# Side-chain replacements in a nanobody against CheD

A glutamate at the end of a helix marks this site on the probable chemoreceptor glutamine deamidase CheD, a bacterial protein. Around it lie small hydrophobic strand residues and loops carrying leucine and arginine. The structures here were computed, and every effect on binding came from a calculation rather than an experiment.

Target sequence: MSEENIINVNMAAMNVATPPRHLRTVLGSCVGVFLYEPRLKLGGLVHIMLPDAPEGAAPGSFNPAKFATSGIPALIDLMQKEGAVKKNLVCKICGGAKMFAGFSANSVVDIGSRNQTAVIDTLAKAGLKIVAKDVGGTSGRKILADLETGLIKIMHFNVGEKVI

Starting nanobody: QVQLQESGGGLVQAGGSLRLSCAASGSTDNILNMGWYRQAPGKLRELVAAIFRAGVPTYADSVKGRFTISRDNAKNTVYLQMNSLKAEDTAVYYCNARVLEGPEVQKYWGQGTQVTVSS

The predicted pose of the binder on its target:
């Protein structure tokens, strides 16, 4: 795969692409939400860090891509501005691993699980069904979404490759 | 149907700058995104930069930081500002538009404009 055709979506960011581009991100406890409009071959990816946007915060006062409850609606809006029809969107999610087991043993809740729950709930409230997922576990993931096909290649750091 | 008219190509010394323009006319309401491809002799045509309706740009790694794509919605025109040009940037540059026509996306191309970077 040529690096020329890869767009990295960093932590707390989102982007959109069409062929011949691919969207790439690396996920630990964060959750990647991939939306794909097959008619347009338009894909969008948001890299969610935390479950909930700040309550009562003014619009524009925080990065919406950072939180599940703000980032998912923002990605849907961006896809619709680019011509997507919401009911046509295919949704896949990855990530949400437990990365801080030793550090978080006492009081810190498993943020990977919390991110998964918030993402699933927010997608359900938005009326989107998850057609494929690869979430949880204890290992990080590198994912590559192919906009020609809508398939995600997942490389677990200590397990082989998988496609969804 | 969409027509694309490119301009701004030419000969420039290495390190120099050029600004390409692509004006879209015709049935422009359903343009999804526009962009620039390039093709050097003996190479496949490659996507250089694209810009979406919301103004989101994307770039090939080889031009990131040197090229800037932008759009003027009032004129249905897309620009490619090319700075710090290198000999490797020598190619025919083609404007492209992806347009939703009925159930399918159609691609439209300009005639191409030559960019030549002399060392």

Residues are numbered sequentially along each chain, not by an antibody scheme. In the starting model, the binder's CDR2 met that glutamate, target E82, through F52, R53 and A54, while CDR3 lay against target R39 and L40. Each candidate was built from the running best, initially the starting nanobody, and compared with it.

## L100K

The binder bearing L100K was predicted to stick to the target far worse than the running best. In CDR3, L100 had packed against target R39 and L40, and with lysine no reliable complex emerged. A positive charge near R39 may have been unfavorable in this version of the loop.

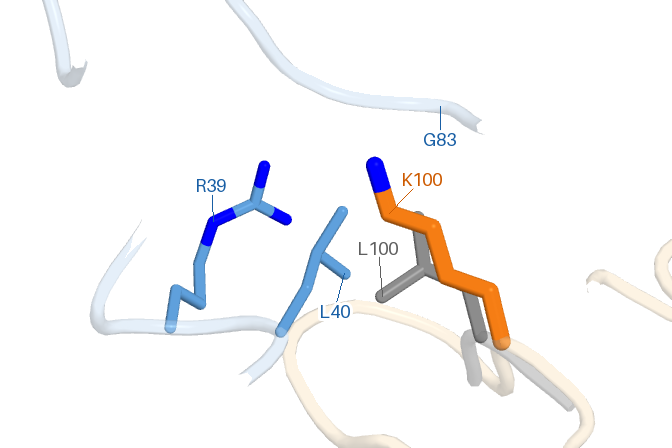
L100K beside target R39, L40 and G83, with the old side chain in gray, the new one in orange and target residues in blue. In every panel, a dashed line is a polar contact in that particular model; the discussion ignores those that don't recur across predictions.

## A54P

The computed outcome of A54P was a large loss of binding. The backbone of this CDR2 alanine had hydrogen-bonded to target E82, whereas the variant could not be placed with confidence. Proline lacks an amide hydrogen and restricts the backbone, so it probably could not preserve that bond.

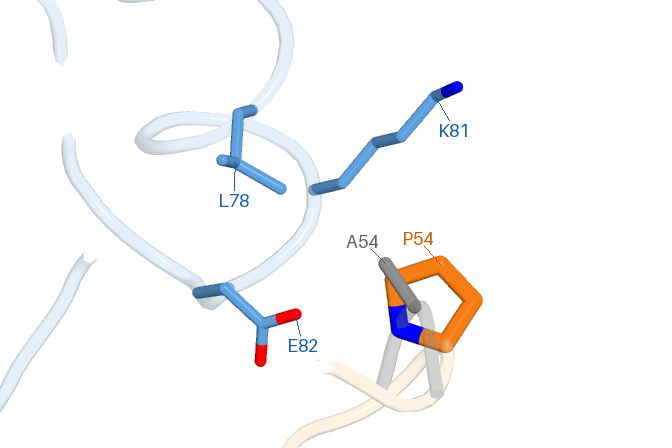
A54P, laid onto the earlier design's pose, near target L78, K81 and E82.

## L32R/F52H/Y59Q/V105Y

The modelled complex with L32R/F52H/Y59Q/V105Y was far weaker than the running best, and its arrangement was uncertain. Binder F52 had covered target V16, A17, T18, L42 and E82, and V105 had rested on L40, while L32 and Y59 only grazed the target. A polar histidine might suit the F52 patch poorly, but no single replacement could be blamed.

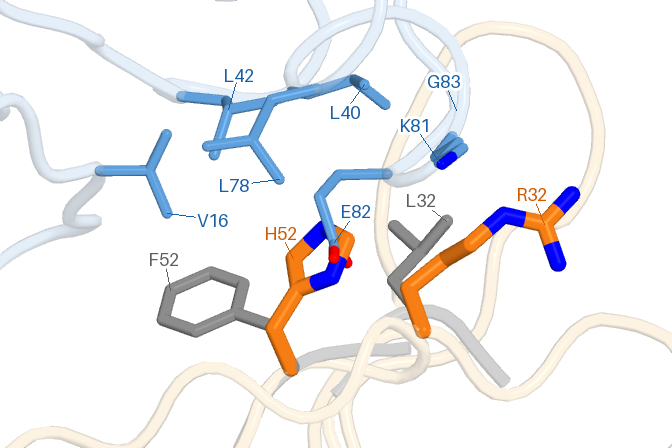
F52H and L32R, laid onto the earlier design's pose, with target residues including V16, L40, L42 and E82.

## T58D

The binder carrying T58D was predicted to hold the target far better than the running best. In CDR2, threonine had packed on target I7; aspartate instead formed a salt bridge with target R21, and binder Y59 gained a backbone hydrogen bond to the same arginine. In the framework, L47 lost its packing on target P20 and R21, and D61 no longer sat close to the like-charged target E3.

Pairing opposite charges while separating like ones plausibly outweighed the lost packing. T58D was carried forward.

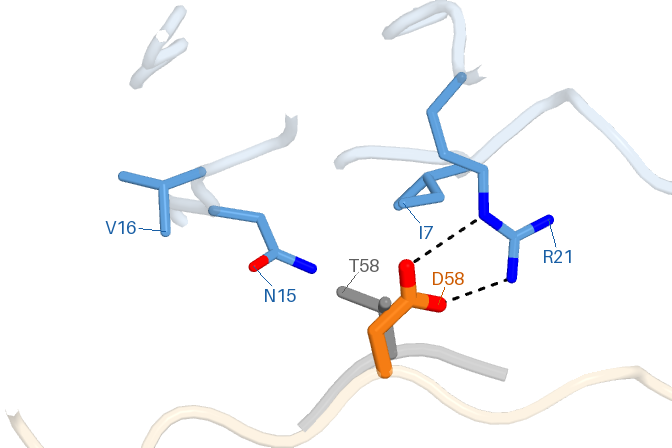
T58D among target I7, N15, V16 and R21.

## G102R

G102R brought a predicted loss of binding. The CDR3 glycine had only brushed target R39, and the arginine found no lasting partner. Losing glycine's flexibility may have mattered in this loop, though the contacts gave no clear explanation.

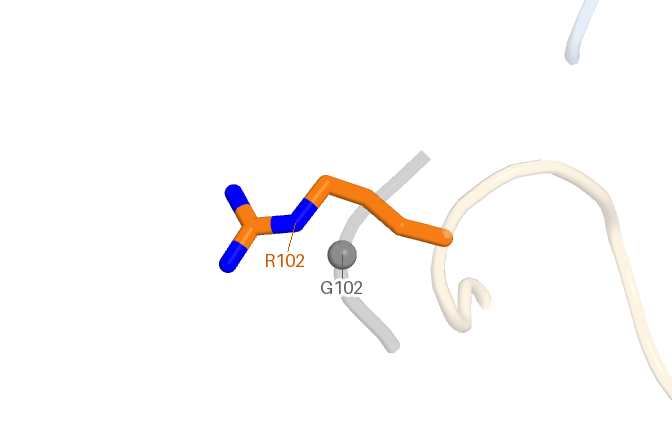
G102R, with no target residue close enough to be drawn.

## R53S

The complex with the R53S variant was computed to be far less tight than the running best. Binder R53 had both packed against target E82 and hydrogen-bonded to it through the backbone; with serine, the binding position became uncertain. Serine retains the backbone groups, which suggested that arginine's long, positive side chain also mattered beside the glutamate.

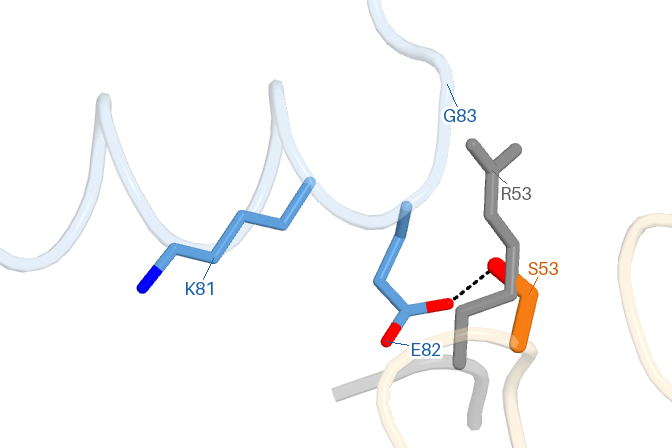
R53S next to target K81, E82 and G83.

## F52Y

With F52Y, the binder was expected to stick less well than the running best. Tyrosine still packed on target A17 and T18 and added a hydrogen bond to the T18 backbone, while binder L47 regained contact with target R21. However, the ring lost its packing on V16, L42 and E82. Accommodating the hydroxyl probably shifted it, and the new bond did not seem to repay the loss.

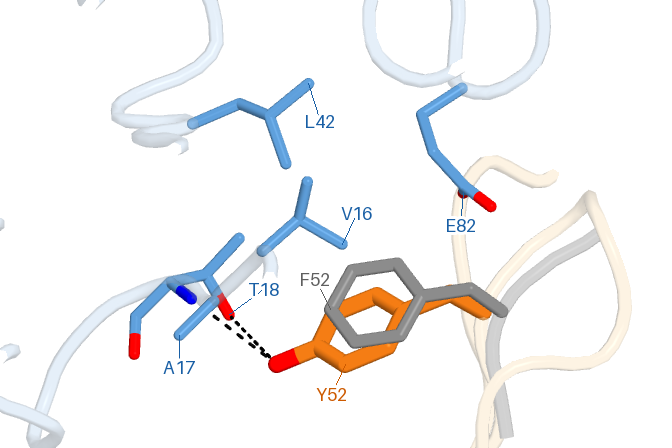
F52Y against target V16, A17, T18, L42 and E82.

## P103G

The modelled result of P103G was a loss of binding. Proline and glycine alike made only glancing contact with target R39 from this CDR3 position, so the contacts did not account for the difference.

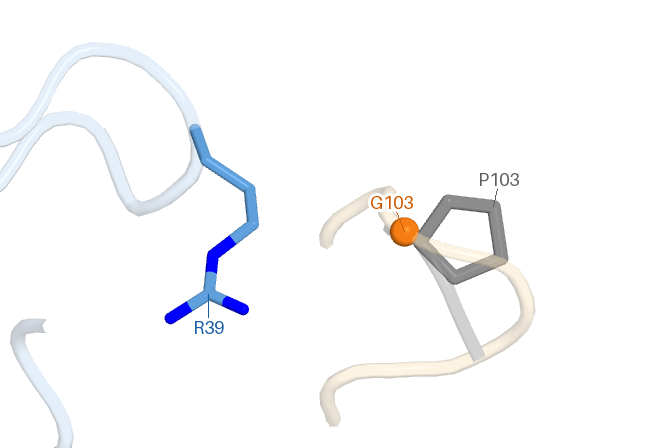
P103G near target R39.

## L32Y/L100I/P103T/V105Y

The L32Y/L100I/P103T/V105Y variant was predicted to bind far less tightly than the running best, and gave no dependable pose. Binder L100 and V105 had both packed on target L40, whereas L32 in CDR1 and P103 were peripheral. Two tyrosines and a differently branched residue at 100 may have crowded the region around L40, but their effects could not be separated.

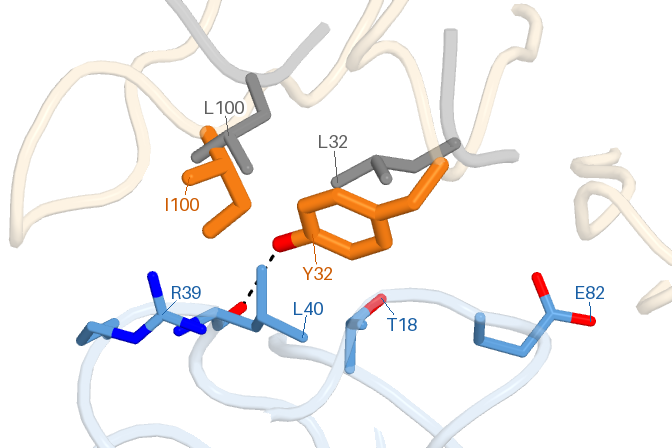
L32Y and L100I with target T18, R39, L40 and E82.

## L32Y/R53H/D58Q/P103Y

The binder bearing L32Y/R53H/D58Q/P103Y was computed to stick far worse than the running best. No convincing complex formed. Besides enlarging two peripheral residues, the set replaced the arginine beside target E82 and removed the charge that paired with target R21. Either loss could have been costly, though neither was tested alone in this form.

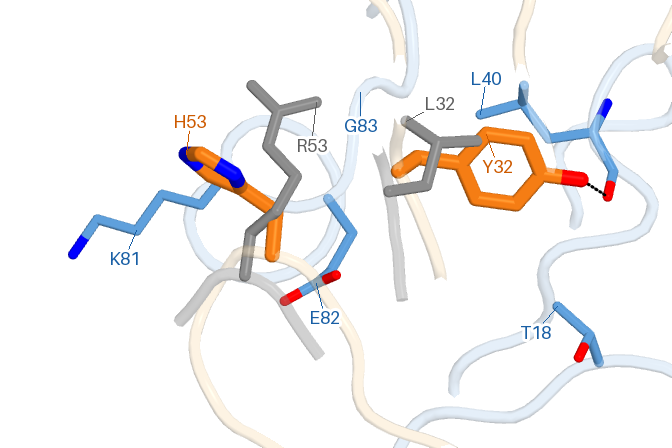
R53H and L32Y with target residues including L40, K81 and E82.

## R53N

R53N led to a large predicted loss of binding. As with serine, the packing and backbone bond to target E82 gave way to an unresolved pose. Asparagine is a good hydrogen-bonding residue but is short and neutral, which strengthened the inference that this position needed length, positive charge or both.

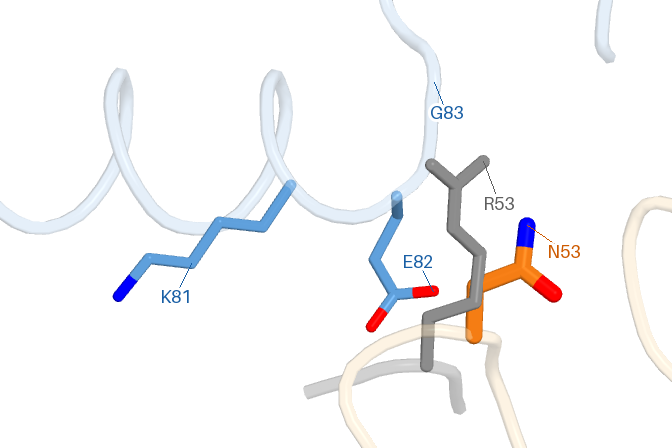
R53N beside target K81, E82 and G83.

## V56I

The complex with the V56I variant was predicted to be tighter than the running best. In CDR2, valine had packed on target V16 and L78, whereas isoleucine packed only on L78. Its extra carbon may have fitted the helix leucine more snugly, although the contacts alone did not explain the gain. V56I joined T58D in the running best.

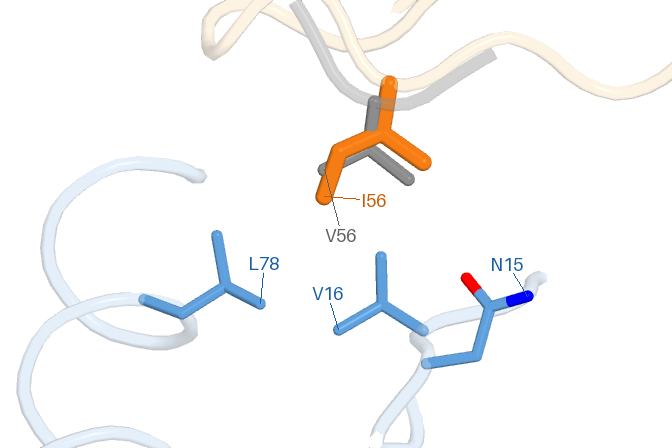
V56I near target N15, V16 and L78.

## V105A

The binder with V105A was modelled as sticking worse than the running best. Both valine and alanine packed on target L40 from CDR3. Alanine offers less hydrophobic surface, which may have weakened the contact while the rest of the loop stayed unchanged.

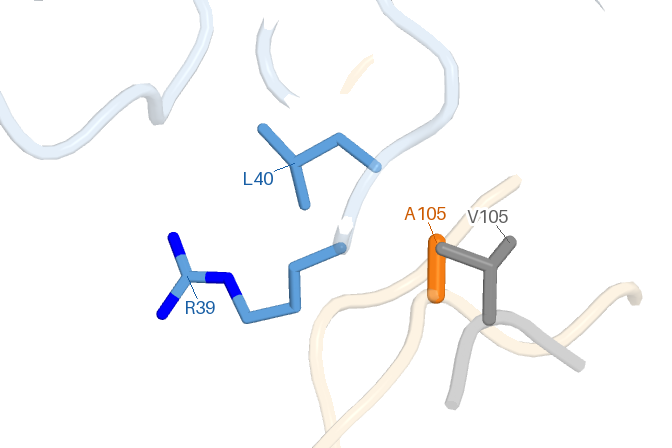
V105A beside target R39 and L40.

## L32A/R98K/L100F/V105D

The computed effect of L32A/R98K/L100F/V105D was a large loss of binding, with no trustworthy placement on the target. Binder R98 had packed on target T18 and hydrogen-bonded to the backbone of L40, the leucine on which L100 and V105 rested. Lysine might not reproduce that bond, and aspartate is a poor partner for leucine, but the cause could have lain anywhere in the set.

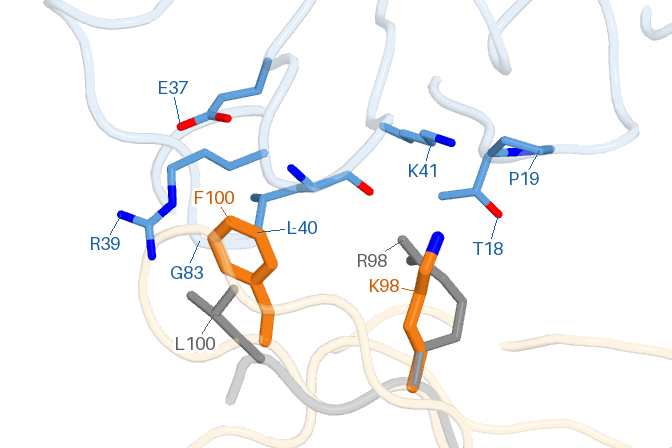
L100F and R98K, laid onto the earlier design's pose, with target residues including T18, R39 and L40.

## P103G on the T58D/V56I background

This time the P103G variant was predicted to bind about as tightly as the running best, which was retained. Both residues again just grazed target R39. The earlier penalty had therefore not been a fixed property of glycine here, and the contacts did not show why.

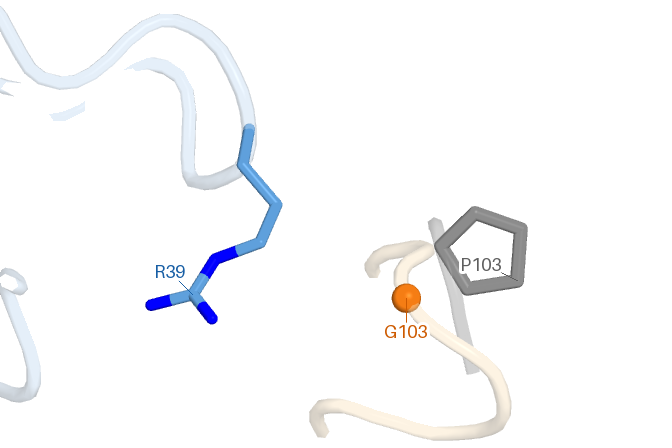
P103G alongside target R39.

## L100K/G102R/P103G/V105A

The binder bearing L100K/G102R/P103G/V105A was predicted to stick better than the running best. K100 kept the packing on target L40 and added a hydrogen bond to the backbone of target G83. R102 formed a backbone hydrogen bond to target R39, G103 lightly touched R39 and L40, and A105 still packed on L40.

None of these replacements had helped alone, although L100K and G102R had been tried on earlier backgrounds. Together they may have let CDR3 settle differently, with lysine's carbon chain against the leucine and its amine reaching a backbone carbonyl. The gain belonged to the set, and all four were kept.

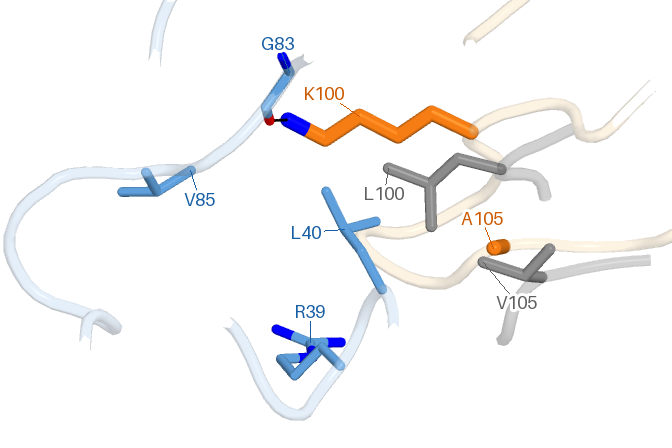
L100K and V105A with target R39, L40, G83 and V85.

## The resulting design

The best design overall carried V56I/T58D/L100K/G102R/P103G/A105 in place of the original residues, the last arising from V105A. Its interface was modelled with confidence, and it was predicted to bind far better than the starting nanobody.

Final sequence: QVQLQESGGGLVQAGGSLRLSCAASGSTDNILNMGWYRQAPGKLRELVAAIFRAGIPDYADSVKGRFTISRDNAKNTVYLQMNSLKAEDTAVYYCNARVKERGEAQKYWGQGTQVTVSS

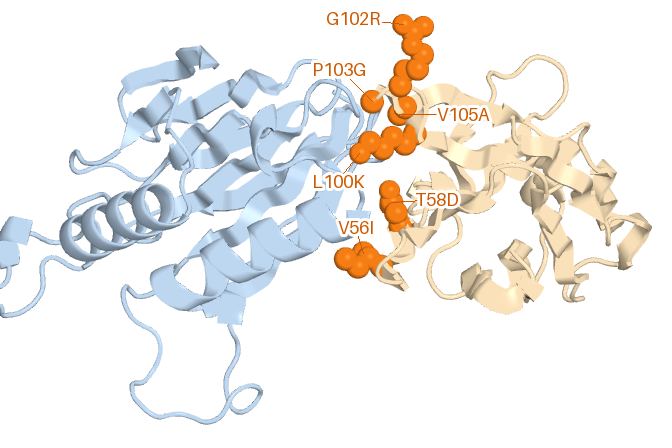
The whole final complex, with the target in pale blue, the binder in pale orange and side chains that differ from the start as orange spheres.

## What the predictions favor against CheD

In CDR2, the predictions favored phenylalanine at 52 over target V16, A17 and T18, arginine at 53 against target E82, and a backbone at 54 free to bond with that glutamate. Isoleucine at 56 suited target L78. Aspartate at 58, paired with target R21, gave the largest step in predicted binding.

In CDR3, the favored arrangement surrounded target L40 with packing and backbone hydrogen bonds. R98 was retained, bonding to the L40 backbone, while K100, R102, G103 and A105 were favored only as a group.

The predictions argued against tyrosine at 52, short neutral residues at 53, proline at 54, and introducing the CDR3 replacements one at a time. Every set that altered binder L32 also fared poorly, though that position was never tested alone.